# Minibinder substitutions on the strand face of a Halobacteriovorax thioesterase

The binder covers a surface of this Halobacteriovorax thioesterase made mostly of β-strands, together with a short connecting loop and the target's N-terminal segment. Nonpolar side chains share this face with small polar residues and charges of both signs.

Target sequence: MDRVKFKIQGRTFFSWSLELHVEHMNYGNHLANDKVLTLCHEARVRWLRENNHTELDIDGKALIQADAMIMYKSQGYVGDSIQIDLSLGEFNSKSFSLYYSISNTESGAEIARVKTALLFFDYQTQSITSASSSFLDYLKEIKEREL

Starting minibinder, 94 residues: SLNIDLSEFEGSAELMSMAINIYMAGAMMLGDPEIVKEAKELIKKYIKKFPDDDDIQYLRNNSDRLLAFAKASGNEELIKEAKEALQILKDHLN

Every structure and every verdict on binding here is a computer prediction, with nothing measured.

In the starting model, the binder's helix 1 meets the target around N92, helix 2 crosses the strands from E90 to L119, and helix 4 reaches D67, M69 and the N-terminus. Each mutant is built from, and compared with, the parent sequence, meaning the best design up to that point. Substitutions are always in the binder.

## F9Y

F9Y is predicted to be beneficial. In helix 1, phenylalanine rests against target N92 and S95; tyrosine keeps both contacts and adds a hydrogen bond to S95. A ring with a hydroxyl plausibly suits these polar neighbours better, although contacts also shift elsewhere. Y9 is carried forward.

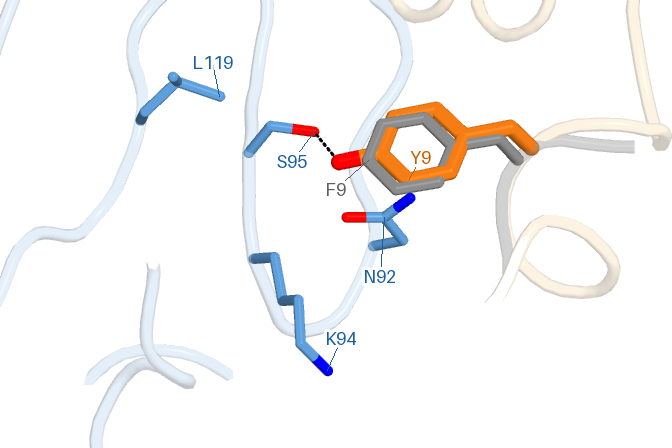
F9Y beside target N92, K94, S95 and L119, with the old side chain in gray, the new one in orange and target residues in blue. The close-ups each come from a single predicted structure, whose polar contacts are dashed; the text counts only contacts that most of the models share.

## Y9D

Y9D is expected to hurt badly. Tyrosine lies against target N92 and S95, whereas the aspartate mutant cannot be placed reliably on the target. Since phenylalanine also fares much better than aspartate, a bulky, uncharged side chain probably matters more here than polarity alone. Y9 stays.

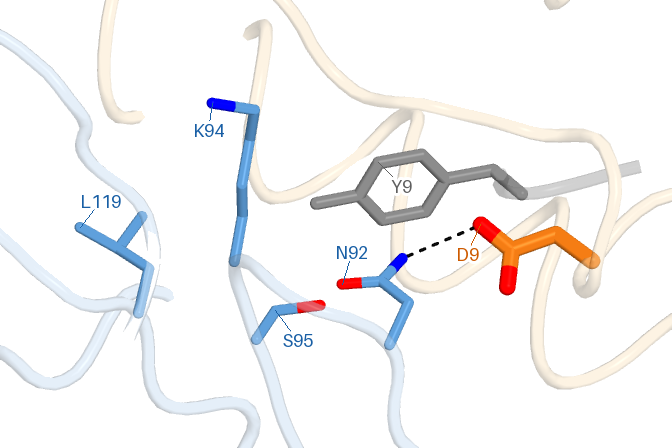
Y9D with target N92, K94, S95 and L119.

## E14S

E14S is predicted to be strongly deleterious. From helix 2, glutamate forms a salt bridge with target K115 and hydrogen bonds to S97, Y99 and the backbone of E90. Serine retains only a contact with E90, apparently being too short to reach the rest. That network seems to outweigh any repulsion between the two glutamates, and E14 is kept.

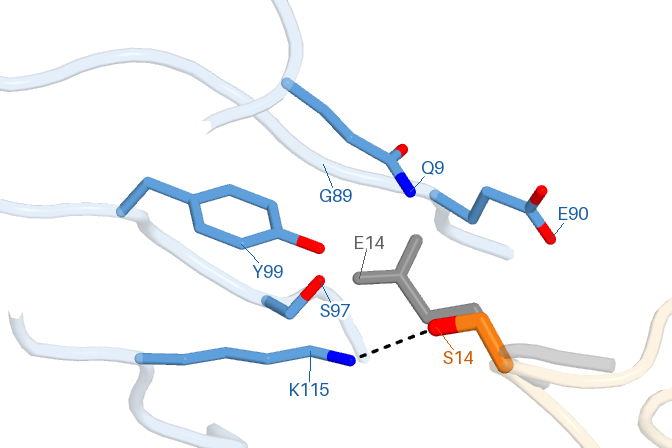
E14S among target E90, S97, Y99 and K115.

## N61V

N61V is expected to hurt and is dropped. This helix 4 asparagine only grazes target M1, D2 and V4, and valine makes no consistent contact. Elsewhere, binder E14 loses its packing against target Y99, and binder D55 against target M69. Valine's β-branched side chain is relatively unfavourable in helices, which may contribute.

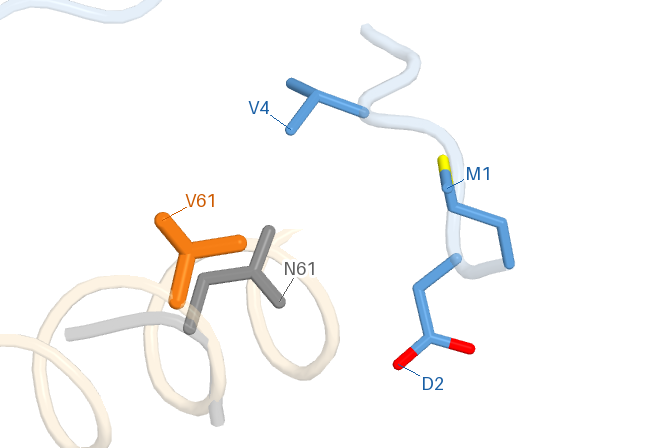
N61V near target M1, D2 and V4.

## G26F and D53S

Together, G26F and D53S are expected to help greatly. Glycine 26 in helix 2 has no lasting target contact, while phenylalanine lies against target L119, F121 and I128. Loop position 53 engages the target as neither aspartate nor serine, and some contacts disappear elsewhere, including the salt bridge from binder D55 to target K115. Covering the hydrophobic patch is the likeliest source of the gain, but neither substitution is tested alone. Both enter the parent sequence.

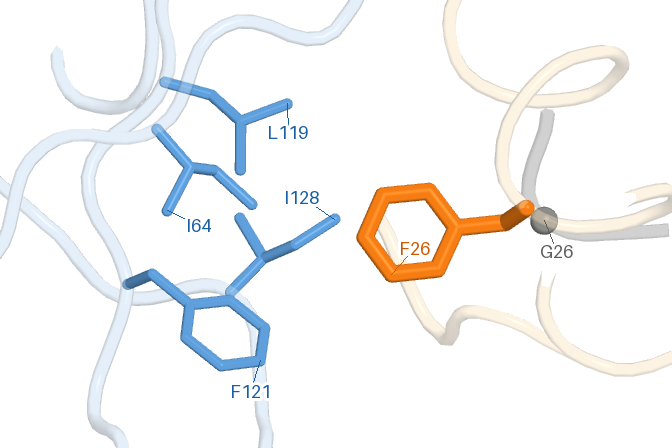
G26F with target I64, L119, F121 and I128.

## A25F

The prediction for A25F is beneficial. Alanine, also in helix 2, only brushes target A66, whereas phenylalanine packs against it. The small target side chain probably leaves room for a ring, extending the nonpolar contact beside binder F26. Binder M18 also trades target A117 for S95. F25 is adopted.

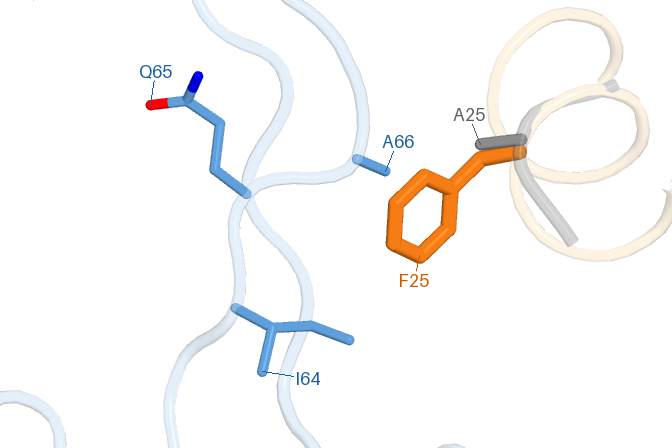
A25F beside target I64, Q65 and A66.

## I22L

I22L is predicted to be deleterious. Both isomers contact target L119 from helix 2, so the contacts do not explain the difference. Isoleucine's branching may simply fit the space better, and it is retained.

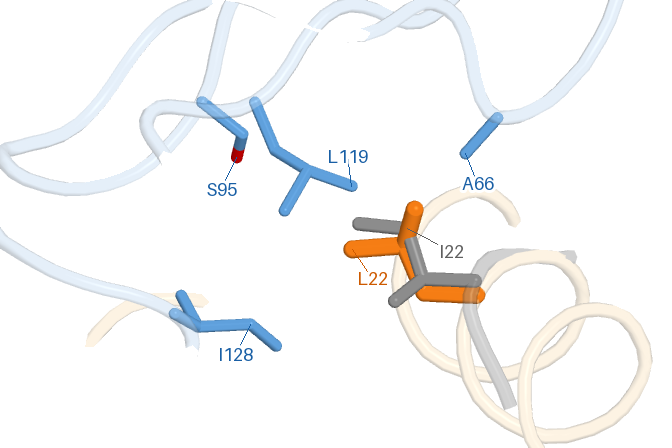
I22L with target A66, S95, L119 and I128.

## I22V and R60F

Pairing I22V with R60F is expected to hurt severely. Valine still meets target L119. In helix 4, arginine's faint contact with target D2 has no counterpart with phenylalanine, and binder E8 also loses its hydrogen bond to the backbone of target S93. This mutant cannot show which substitution is responsible, and neither is kept.

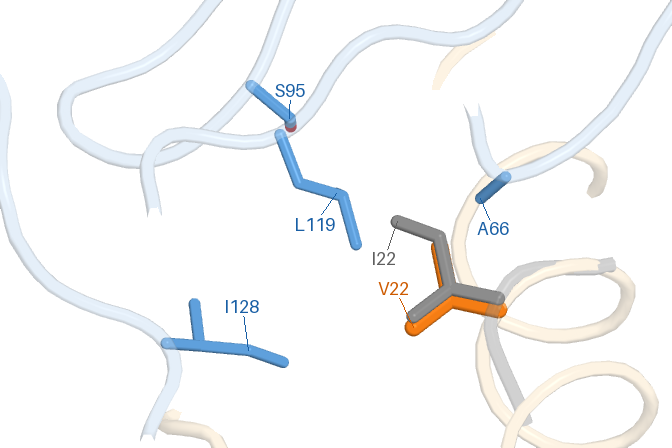
I22V near target A66, S95, L119 and I128.

## S12T and F26M

The combination of S12T and F26M is predicted to be deleterious. Loop residue S12 hydrogen-bonds to target E90, which threonine hardly reaches. Methionine only skims target L119, F121 and I128, where phenylalanine sits snugly. Either loss could matter, and new contacts, such as binder M29 with target F121, apparently fail to compensate. The parent sequence stands.

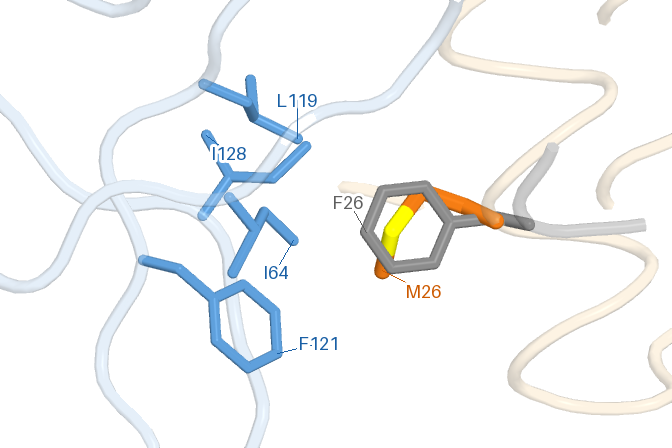
F26M with target I64, L119, F121 and I128.

## L59V

L59V is expected to hurt, so leucine remains. Neither residue holds a contact with the target, but binder neighbours Q57, Y58 and N61 lose interactions with target D2, A68 and M1, respectively, despite gains elsewhere. Leucine may support the interface indirectly by keeping helix 4 in position.

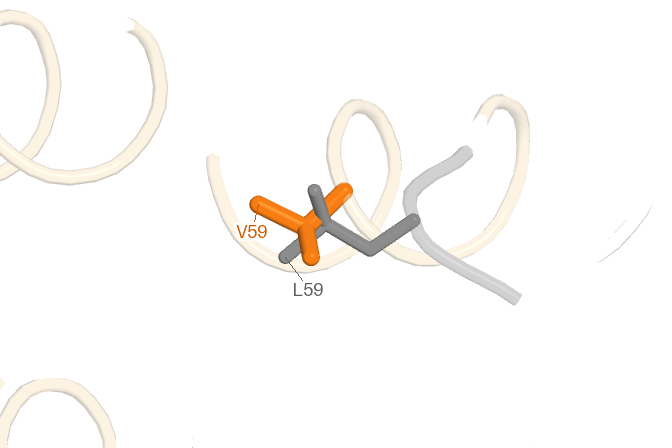
L59V, with no target residue close enough to be drawn.

## I22V

On its own, I22V is predicted to be strongly deleterious and is discarded. It is therefore enough to account for the large loss seen alongside R60F, whose own effect remains unknown. Contact with target L119 persists, so the contacts offer no explanation. Taken with I22L, the result suggests that this site favors both the volume and the shape of isoleucine.

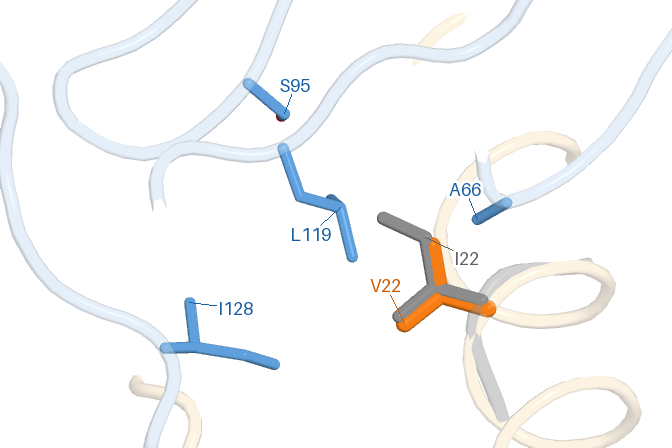
I22V beside target A66, S95, L119 and I128.

## N21S

N21S is predicted to be neutral. Both residues touch target D67 from helix 2, and serine adds a hydrogen bond to it, while binder D55 regains its salt bridge with target K115. Such polar pairings may bring little net gain because they replace interactions with water. The parent sequence keeps N21.

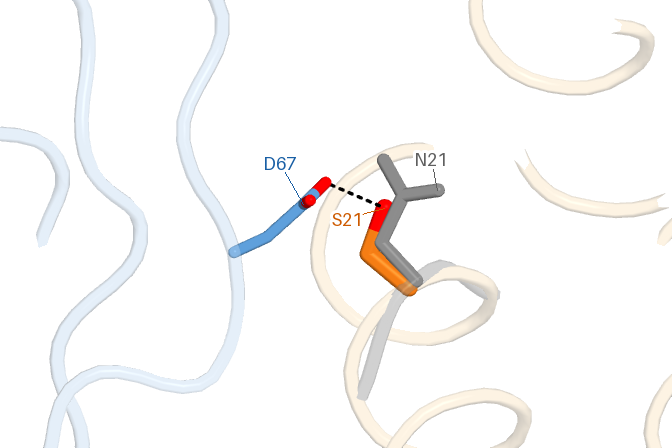
N21S next to target D67.

## L15F and F26Y

L15F with F26Y is expected to hurt a great deal. In the parent sequence, L15 contacts target E90 and F91, and F26 covers target L119, F121 and I128. The mutant has no dependable modelled placement. Crowding at position 15 or a hydroxyl on the hydrophobic patch could be responsible, but the two cannot be separated. Both substitutions are set aside.

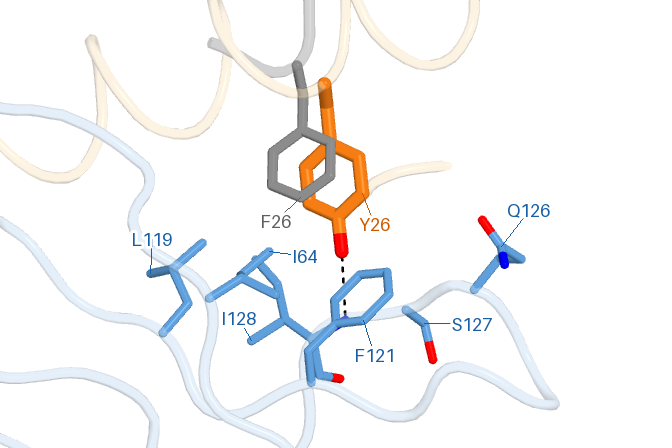
F26Y among target I64, L119, F121, Q126, S127 and I128.

## Y9L and N62H

A strongly deleterious effect is predicted for Y9L with N62H. Y9 touches target N92 and hydrogen-bonds to S95, while N62 in helix 4 makes only glancing contact with target D67. The mutant complex is too uncertain to interpret. Losing the ring would fit the Y9D result, though histidine may also contribute. Neither is carried forward.

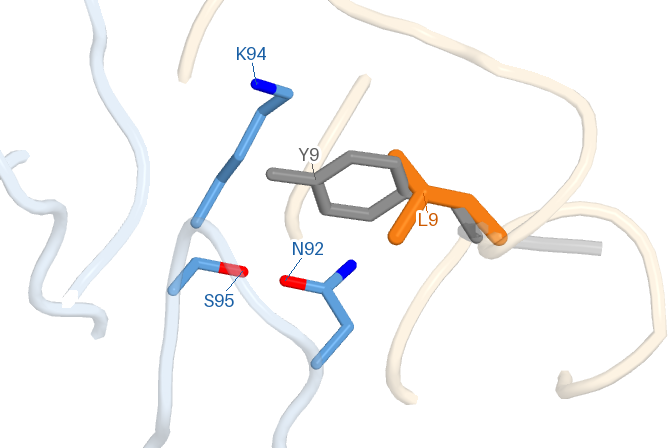
Y9L with target N92, K94 and S95.

## N61F

N61F is expected to make little difference and is not adopted. In the current parent sequence, asparagine contacts target M1 and hydrogen-bonds to the backbone of D2; phenylalanine merely brushes target V4. Those asparagine contacts thus seem dispensable, and the earlier N61V penalty may reflect valine's shape, although that mutant has a different parent sequence.

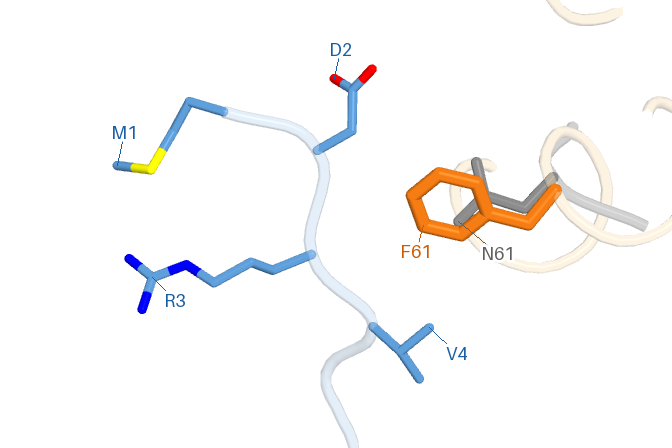
N61F near target M1, D2, R3 and V4.

## E8D

E8D is predicted to be deleterious. In helix 1, both residues touch target N92 and hydrogen-bond to it through their backbone. Aspartate, however, loses the salt bridge with target K94 and the hydrogen bonds to the side chain and backbone of S93. With the charge unchanged, shorter reach is the likely cause. E8 stays.

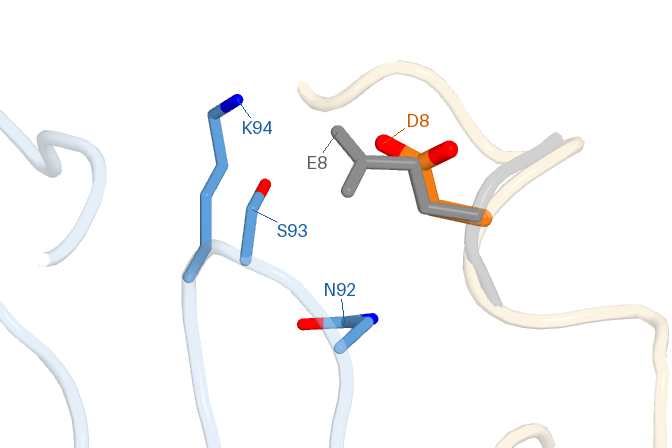
E8D beside target N92, S93 and K94.

## The design with F9Y, A25F, G26F and D53S

The best design overall carries F9Y, A25F, G26F and D53S. It is predicted to bind far better than the starting minibinder, and its interface is modelled with confidence.

Final sequence: SLNIDLSEYEGSAELMSMAINIYMFFAMMLGDPEIVKEAKELIKKYIKKFPDSDDIQYLRNNSDRLLAFAKASGNEELIKEAKEALQILKDHLN

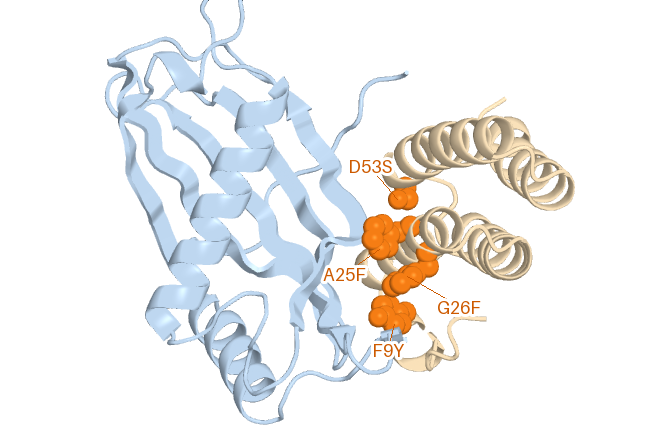
The whole final complex, with the target in pale blue, the binder in pale orange and side chains that differ from the start as orange spheres.

## What this target wants from a binder

The predictions favor a hydrophobic face on binder helix 2: isoleucine at 22 against target L119, phenylalanine at 25 over A66, and phenylalanine at 26 across L119, F121 and I128. The evidence for position 26 comes only from paired substitutions.

Beside that face, they favor polar side chains with sufficient reach: glutamate at 8 for target S93 and K94, tyrosine at 9 for S95, and glutamate at 14 for S97, Y99 and K115. Binder positions 21 and 61 tolerate serine and phenylalanine, respectively, without benefit.

The predictions argue against shortening either glutamate, removing the ring at 9, replacing I22 even with leucine or valine, and putting valine at 59 or 61 in helix 4.